Mutating a minibinder against a Fibrobacter filamentous hemagglutinin

The starting design was a 66-residue, three-helix minibinder that lay with its first helix against filamentous hemagglutinin from an unclassified Fibrobacter, possibly a single domain of that protein. All structures and binding outcomes described here came from computation, and none was measured.

Target sequence: MDSKDVYSSSVDAQREFAKHDSELMEKIMQGKKRNIAHSEEWTSVNINEIISQFAPDAHAEVHGNKVEWHNEKTKISVVADIGGGYLRLQDKSVPYNLYLDIHGKDVRNYIDANGKQHGRPKAKREALTHFRIKYRSEM

Starting binder sequence: QSKAARKLIIKAIVKIIQYEQQPDSSNSSKFIKELEKIMKKLEKFGKSKSSRFVIKMLRRILKRIQ

Along the first helix, binder Lys7, Ile10 and Lys11 rested on target Val62, while binder Val14 sat against target Val67, Trp69 and Ile82. Farther on, binder Gln18 hydrogen-bonded to target Asn48, and binder Gln21 to target Asn46, Ile47 and Lys134. Binder Ile9, Ser50 and Val54 gathered around target Phe17. Each variant was built on and compared with the reference, meaning the best design so far, and all mutations were in the binder.

The first variant combined K7I, E20M, S48F and R64D and was predicted to bind more weakly. It gave no reliable bound structure. Binder Lys7 had lain on target Val62, binder Glu20 had grazed target Arg136 and Met139, and the other two positions had made no lasting contact. Removing a negative charge near an arginine may have hurt, but the mutations could not be judged separately.

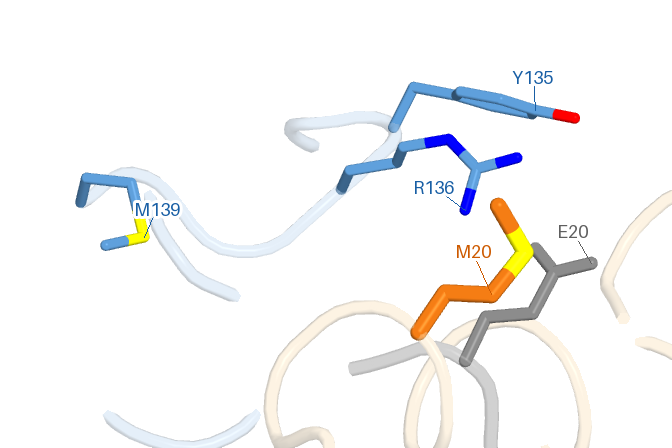
E20M beside target Tyr135, Arg136 and Met139, with the old side chain in gray, the new one in orange and target residues in blue. The close-ups each come from a single predicted structure, whose polar contacts are dashed; the discussion ignores those that don't recur across predictions.

With A5R, V14T, K49N and F53L, predicted binding was essentially unchanged, and the reference stayed. Threonine is branched like valine, which may explain why binder Thr14 still met target Trp69 and Ile82, although it lost Val67. Binder Arg6 picked up target Phe17, while the other mutated residues made little or no contact.

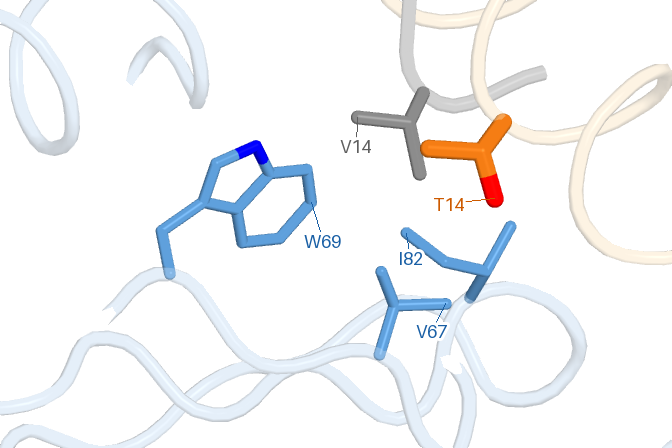
V14T among target Val67, Trp69 and Ile82.

Together, I9V, I10S, E20D and F53Q were predicted to weaken binding. The model could not place this binder with confidence. Binder Ile9 had touched target Phe17, and binder Ile10 had covered target Val62 and Ile82, so smaller side chains plausibly left these hydrophobic surfaces less well covered.

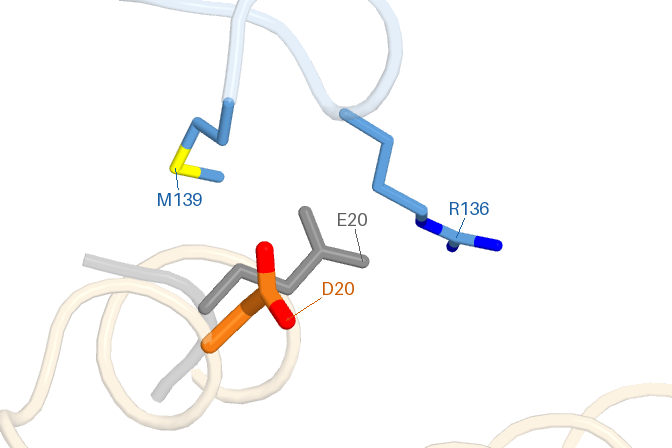
E20D near target Arg136 and Met139, with the variant overlaid on the reference pose.

A variant carrying R6T, I13G, Q21I and Q22P was predicted to bind much more weakly, and its placement was uncertain. Isoleucine cannot make the side-chain hydrogen bonds that binder Gln21 had offered to the backbone of target Ile47 and Lys134. Glycine within the first helix and proline at its end could also have disturbed the binder's shape.

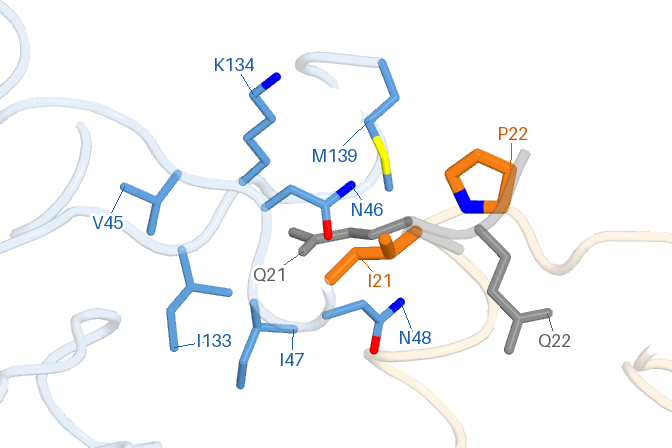
Q21I and Q22P near target Asn46, Ile47, Asn48 and Lys134, overlaid on the reference pose.

Pairing I10K with S51N was predicted to weaken binding greatly. No dependable complex emerged. Binder Ser51 had not engaged the target, so the likelier cause was lysine at position 10, where a charge would face the nonpolar target residues Val62 and Ile82.

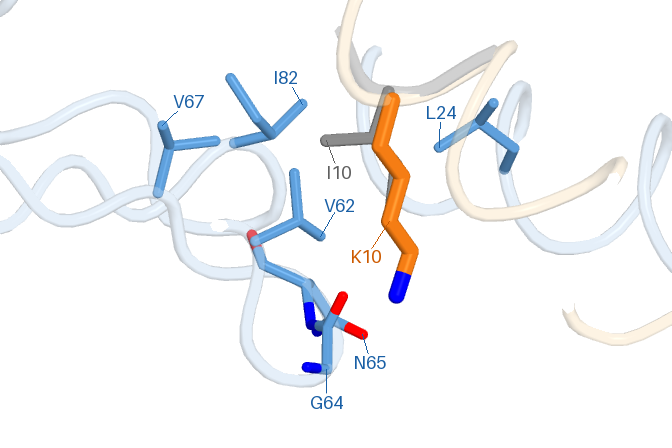
I10K near target Val62, Val67 and Ile82, overlaid on the reference pose.

I9V and E20D, now without their earlier companions, were again predicted to weaken binding and left the pose unresolved. Each shortened a side chain by one carbon while keeping its character. This suggested that reach mattered, whether from binder position 9 toward target Phe17 or from position 20 toward target Arg136.

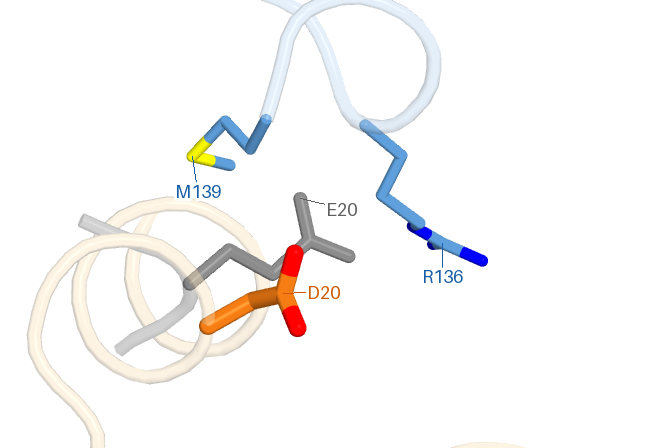
E20D beside target Arg136 and Met139, overlaid on the reference pose.

The combination of A5L, I13Q, Q21N and S51A was predicted to bind about as well as the reference and was not kept. The binder shifted, and its Gln13 hydrogen-bonded to the backbone of target Ser10. Binder Asn21 preserved the glutamine's contacts, including those to target Ile47 and Lys134, so a shorter amide appeared to fit there.

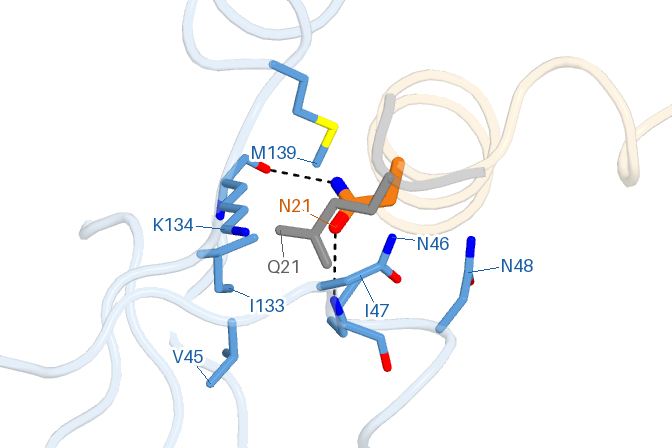
Q21N beside target Asn46, Ile47, Lys134 and Met139.

When I13Q and Q21N were joined by Q22L and P23K, the variant was predicted to bind more tightly and became the reference. Binder Lys23 formed a salt bridge with target Glu49, where proline had made no steady contact. In a shifted pose, binder Gln13 settled against target Leu24, Lys27 and Ile28. Binder Ile16 reached target Ile28 and binder Ile17 reached target Ile82 and Tyr135, although binder Ile9 left target Phe17. Since I13Q and Q21N had appeared in a neutral variant, the new charge pair was a plausible contributor, though it was never tested alone.

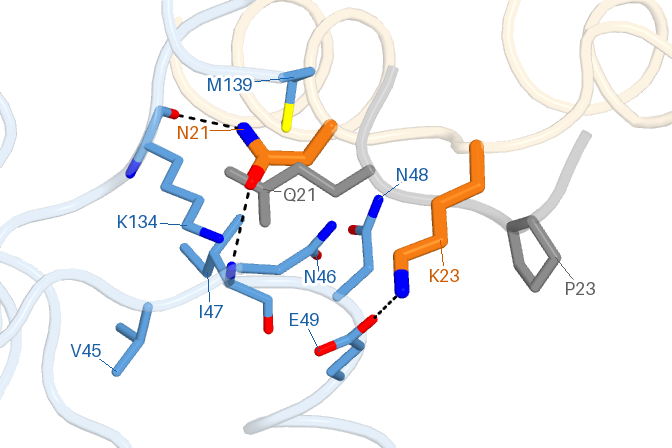
Q21N and P23K with target Asn46, Ile47, Glu49 and Lys134.

K7Q with I16P was predicted to weaken binding sharply, leaving no credible bound arrangement. Binder Lys7 had contacted target Val62, and binder Ile16 target Ile28. Proline lacks the backbone hydrogen that a helix needs, so it may have distorted the main binding helix.

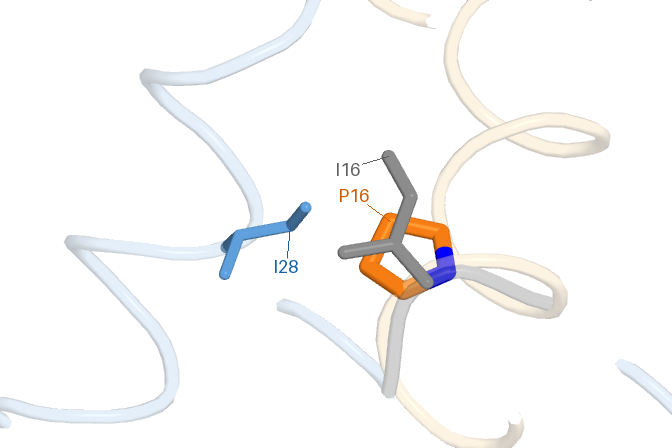
I16P near target Ile28, overlaid on the reference pose.

The variant with K11I and Q18N was also predicted to bind far more weakly and could not be reliably positioned. Binder Lys11 had leaned on target Val62, and binder Gln18 had hydrogen-bonded to target Asn48. The shorter asparagine may have fallen short of that partner, though losing the long lysine could have mattered too.

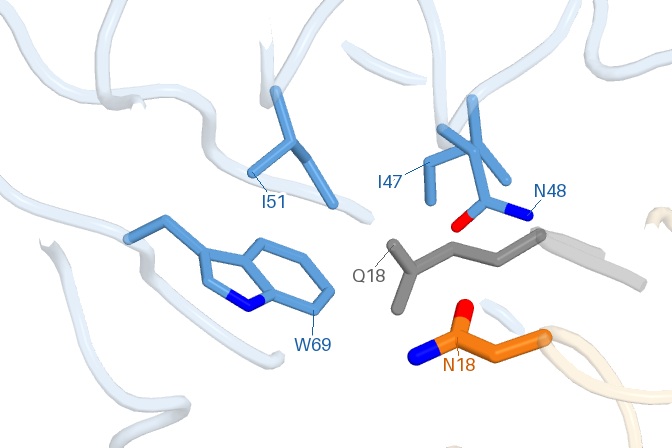
Q18N near target Ile47, Asn48, Ile51 and Trp69.

L35I and F53Y together were predicted to strengthen binding greatly, and both were carried forward. Neither new residue steadily touched the target, even though binder Phe53 had rested on target Phe17 in the reference, so their own contacts did not explain the gain. The pose moved, adding a backbone hydrogen bond from binder Asn21 to target Asn48 and bringing binder Lys23 against target Met139. Contacts with target Tyr135 and Leu24 were lost from binder Ile17 and Leu58, respectively. An indirect effect on how the helices sat was possible.

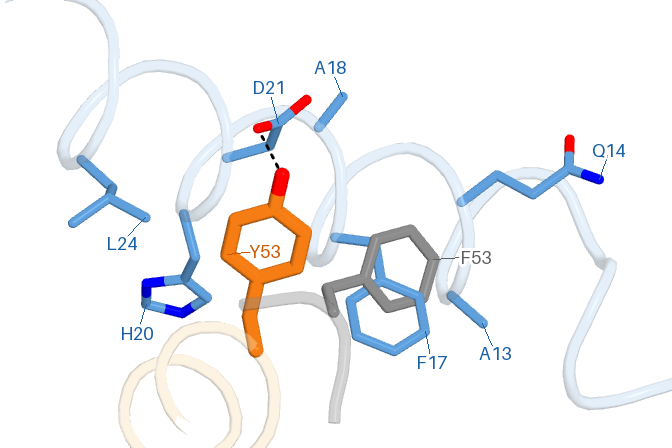
F53Y near target Phe17, His20 and Asp21.

Introducing N21V and L22F gave a variant predicted to bind much more weakly, with no trustworthy pose. Valine removed the amide through which binder Asn21 had bonded to the backbone of target Ile47 and Lys134. Binder Leu22 had bonded to target Arg136 through its own backbone, a contact phenylalanine could in principle keep, which made position 21 the stronger suspect.

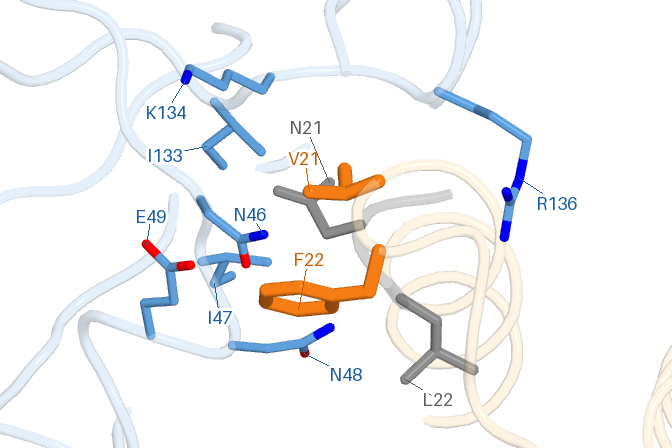
N21V and L22F near target Ile47, Lys134 and Arg136, overlaid on the reference pose.

For Q13F, I17W, N21Q and Y53E, the prediction was much weaker binding. Yet binder Phe13 still touched target Ile28, binder Trp17 added target Tyr135 to its neighbors, and binder Gln21 kept most of the asparagine's bonds. In the shifted pose, position 21 lost its backbone bond to target Asn48, and binder Lys23 left target Met139. The bulky rings may have displaced the helix, but the contacts did not settle the cause.

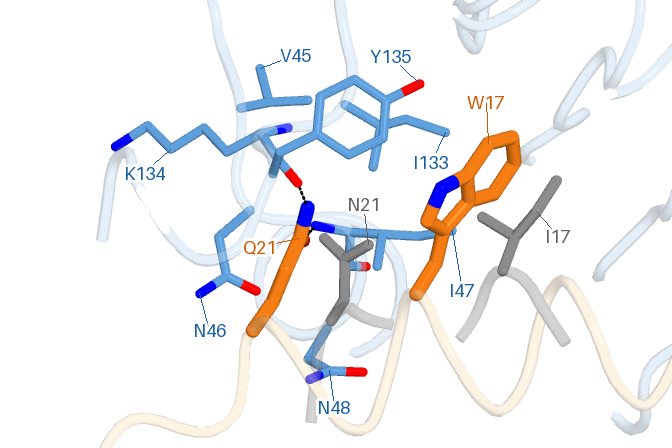
N21Q and I17W beside target Ile47, Ile133, Lys134 and Tyr135.

I17V and K49D were predicted to weaken binding substantially, and the model found no convincing complex. Binder Ile17 had fitted against target Ile82 and Ile133, a space valine might underfill. Binder Lys49 had lain against target Glu16, so aspartate there may also have introduced repulsion.

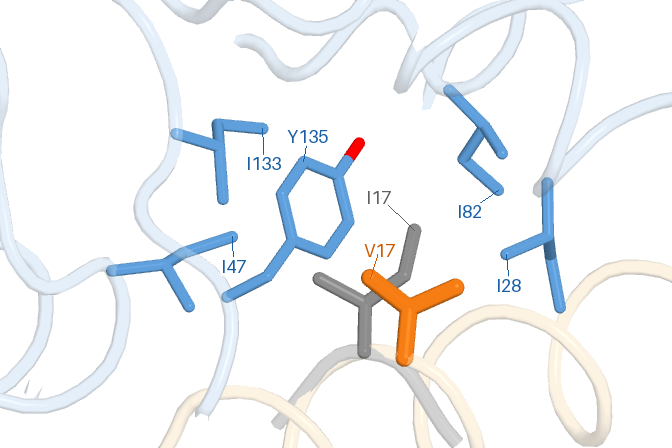
I17V near target Ile82, Ile133 and Tyr135, overlaid on the reference pose.

A variant bearing R6T, I16Q, E20F and N21Y was predicted to bind far more weakly, with its position left in doubt. It gave up binder Arg6, which had hydrogen-bonded to target Gly64 and Asn65. It also put large rings where binder Glu20 had met target Arg136 and binder Asn21 had bonded to the target backbone, probably a poor match for that polar site.

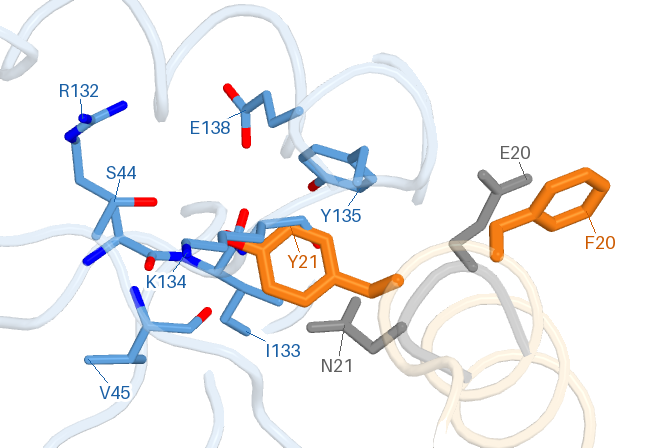
N21Y and E20F near target Val45, Lys134 and Tyr135, overlaid on the reference pose.

With Q13L and K37E, the binder was predicted to bind more tightly, and this variant became the reference. The pose changed, and position 13 moved from target Ile28 to target Phe17, an aromatic surface suited to leucine. Binder Ile16 gained target Tyr7 and Ser10, and binder Gln1 hydrogen-bonded to target Asp21. Position 37 made no steady contact before or after, which pointed toward Leu13 without excluding an indirect role for Glu37.

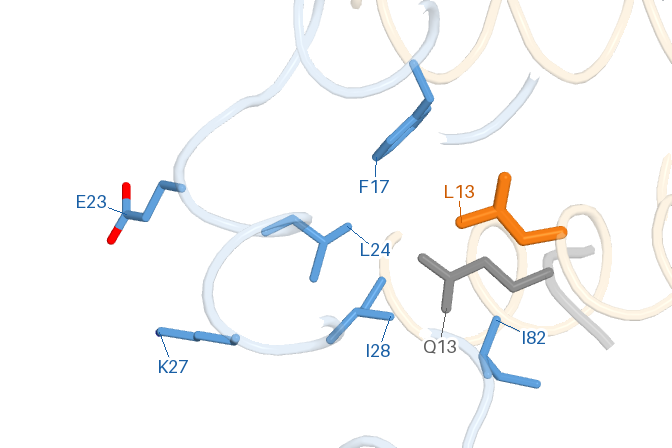
Q13L among target Phe17, Leu24, Lys27 and Ile28.

The pair I9L and M57I was predicted to weaken binding. Binder Leu9 stayed on target Phe17, but position 57 moved from target Tyr7 to Glu16 and Phe17. New contacts appeared, including a salt bridge from binder Arg6 to target Asp21. However, binder Ile16 also left target Tyr7, and binder Gln1 and Lys11 lost hydrogen bonds to target Asp21 and Ala60, losses that may have outweighed the gains.

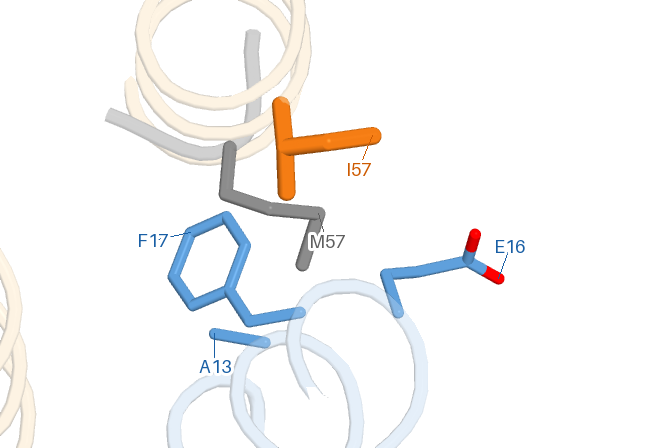
M57I beside target Ala13, Glu16 and Phe17, with the reference binder overlaid on the variant's pose.

N21D and M57R were predicted to weaken binding greatly. Both formed salt bridges, binder Asp21 with target Lys134 and binder Arg57 with target Glu138. But aspartate lacks asparagine's hydrogen-donating amide, and the bond to the backbone of target Lys134 disappeared. As the pose shifted, position 57 left target Tyr7 and binder Ile9 left target Phe17. The charge pairs apparently did not make up for the lost fit.

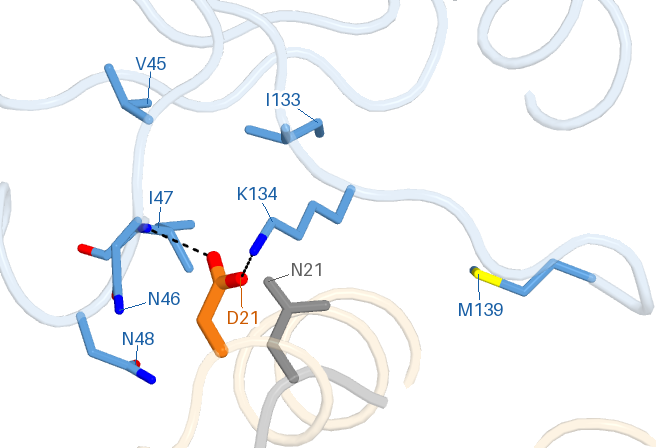
N21D beside target Asn46, Ile47, Asn48 and Lys134.

The best design overall was therefore the reference established by Q13L and K37E. It differed from the start by I13L, Q21N, Q22L, P23K, L35I, K37E and F53Y, had a confidently modelled interface, and was predicted to bind much more tightly.

Final binder sequence: QSKAARKLIIKALVKIIQYENLKDSSNSSKFIKEIEEIMKKLEKFGKSKSSRYVIKMLRRILKRIQ

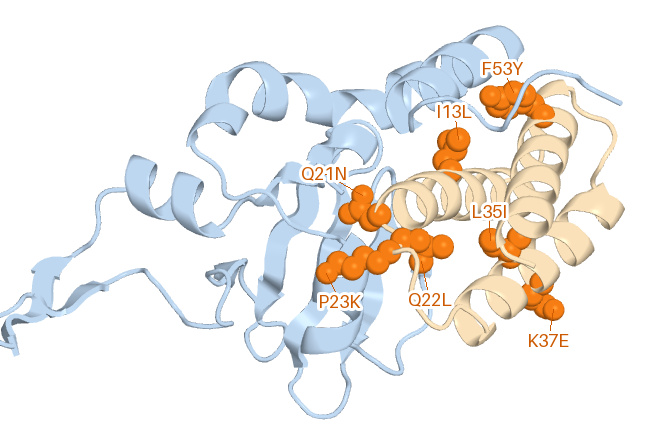
The final complex, with the target in pale blue, the binder in pale orange and side chains that differ from the start as orange spheres.

For this target, the predictions favored an unbroken first helix with medium-sized hydrophobic side chains: binder Ile10, Val14 and Ile17 over the target surface formed by Val62, Val67, Trp69, Ile82 and Ile133. They also favored enclosing target Phe17 with binder Ile9, Leu13, Val54 and Tyr53, which touched it in the final complex, and keeping binder Ile16 and Met57 on target Tyr7.

At the helix's far end, the predictions favored precise polar groups: binder Gln18 against target Asn48, binder Glu20 against target Ser10 and Arg136, a neutral amide at binder position 21 for the backbone of target Ile47 and Lys134, and binder Lys23 opposite target Glu49. They disfavored variants with proline or glycine in the helix, a charge at position 10, shorter side chains at positions 9, 17, 18 or 20, or a hydrophobic or acidic residue at position 21. Because mutations always came in groups, these preferences remained inferences about individual positions.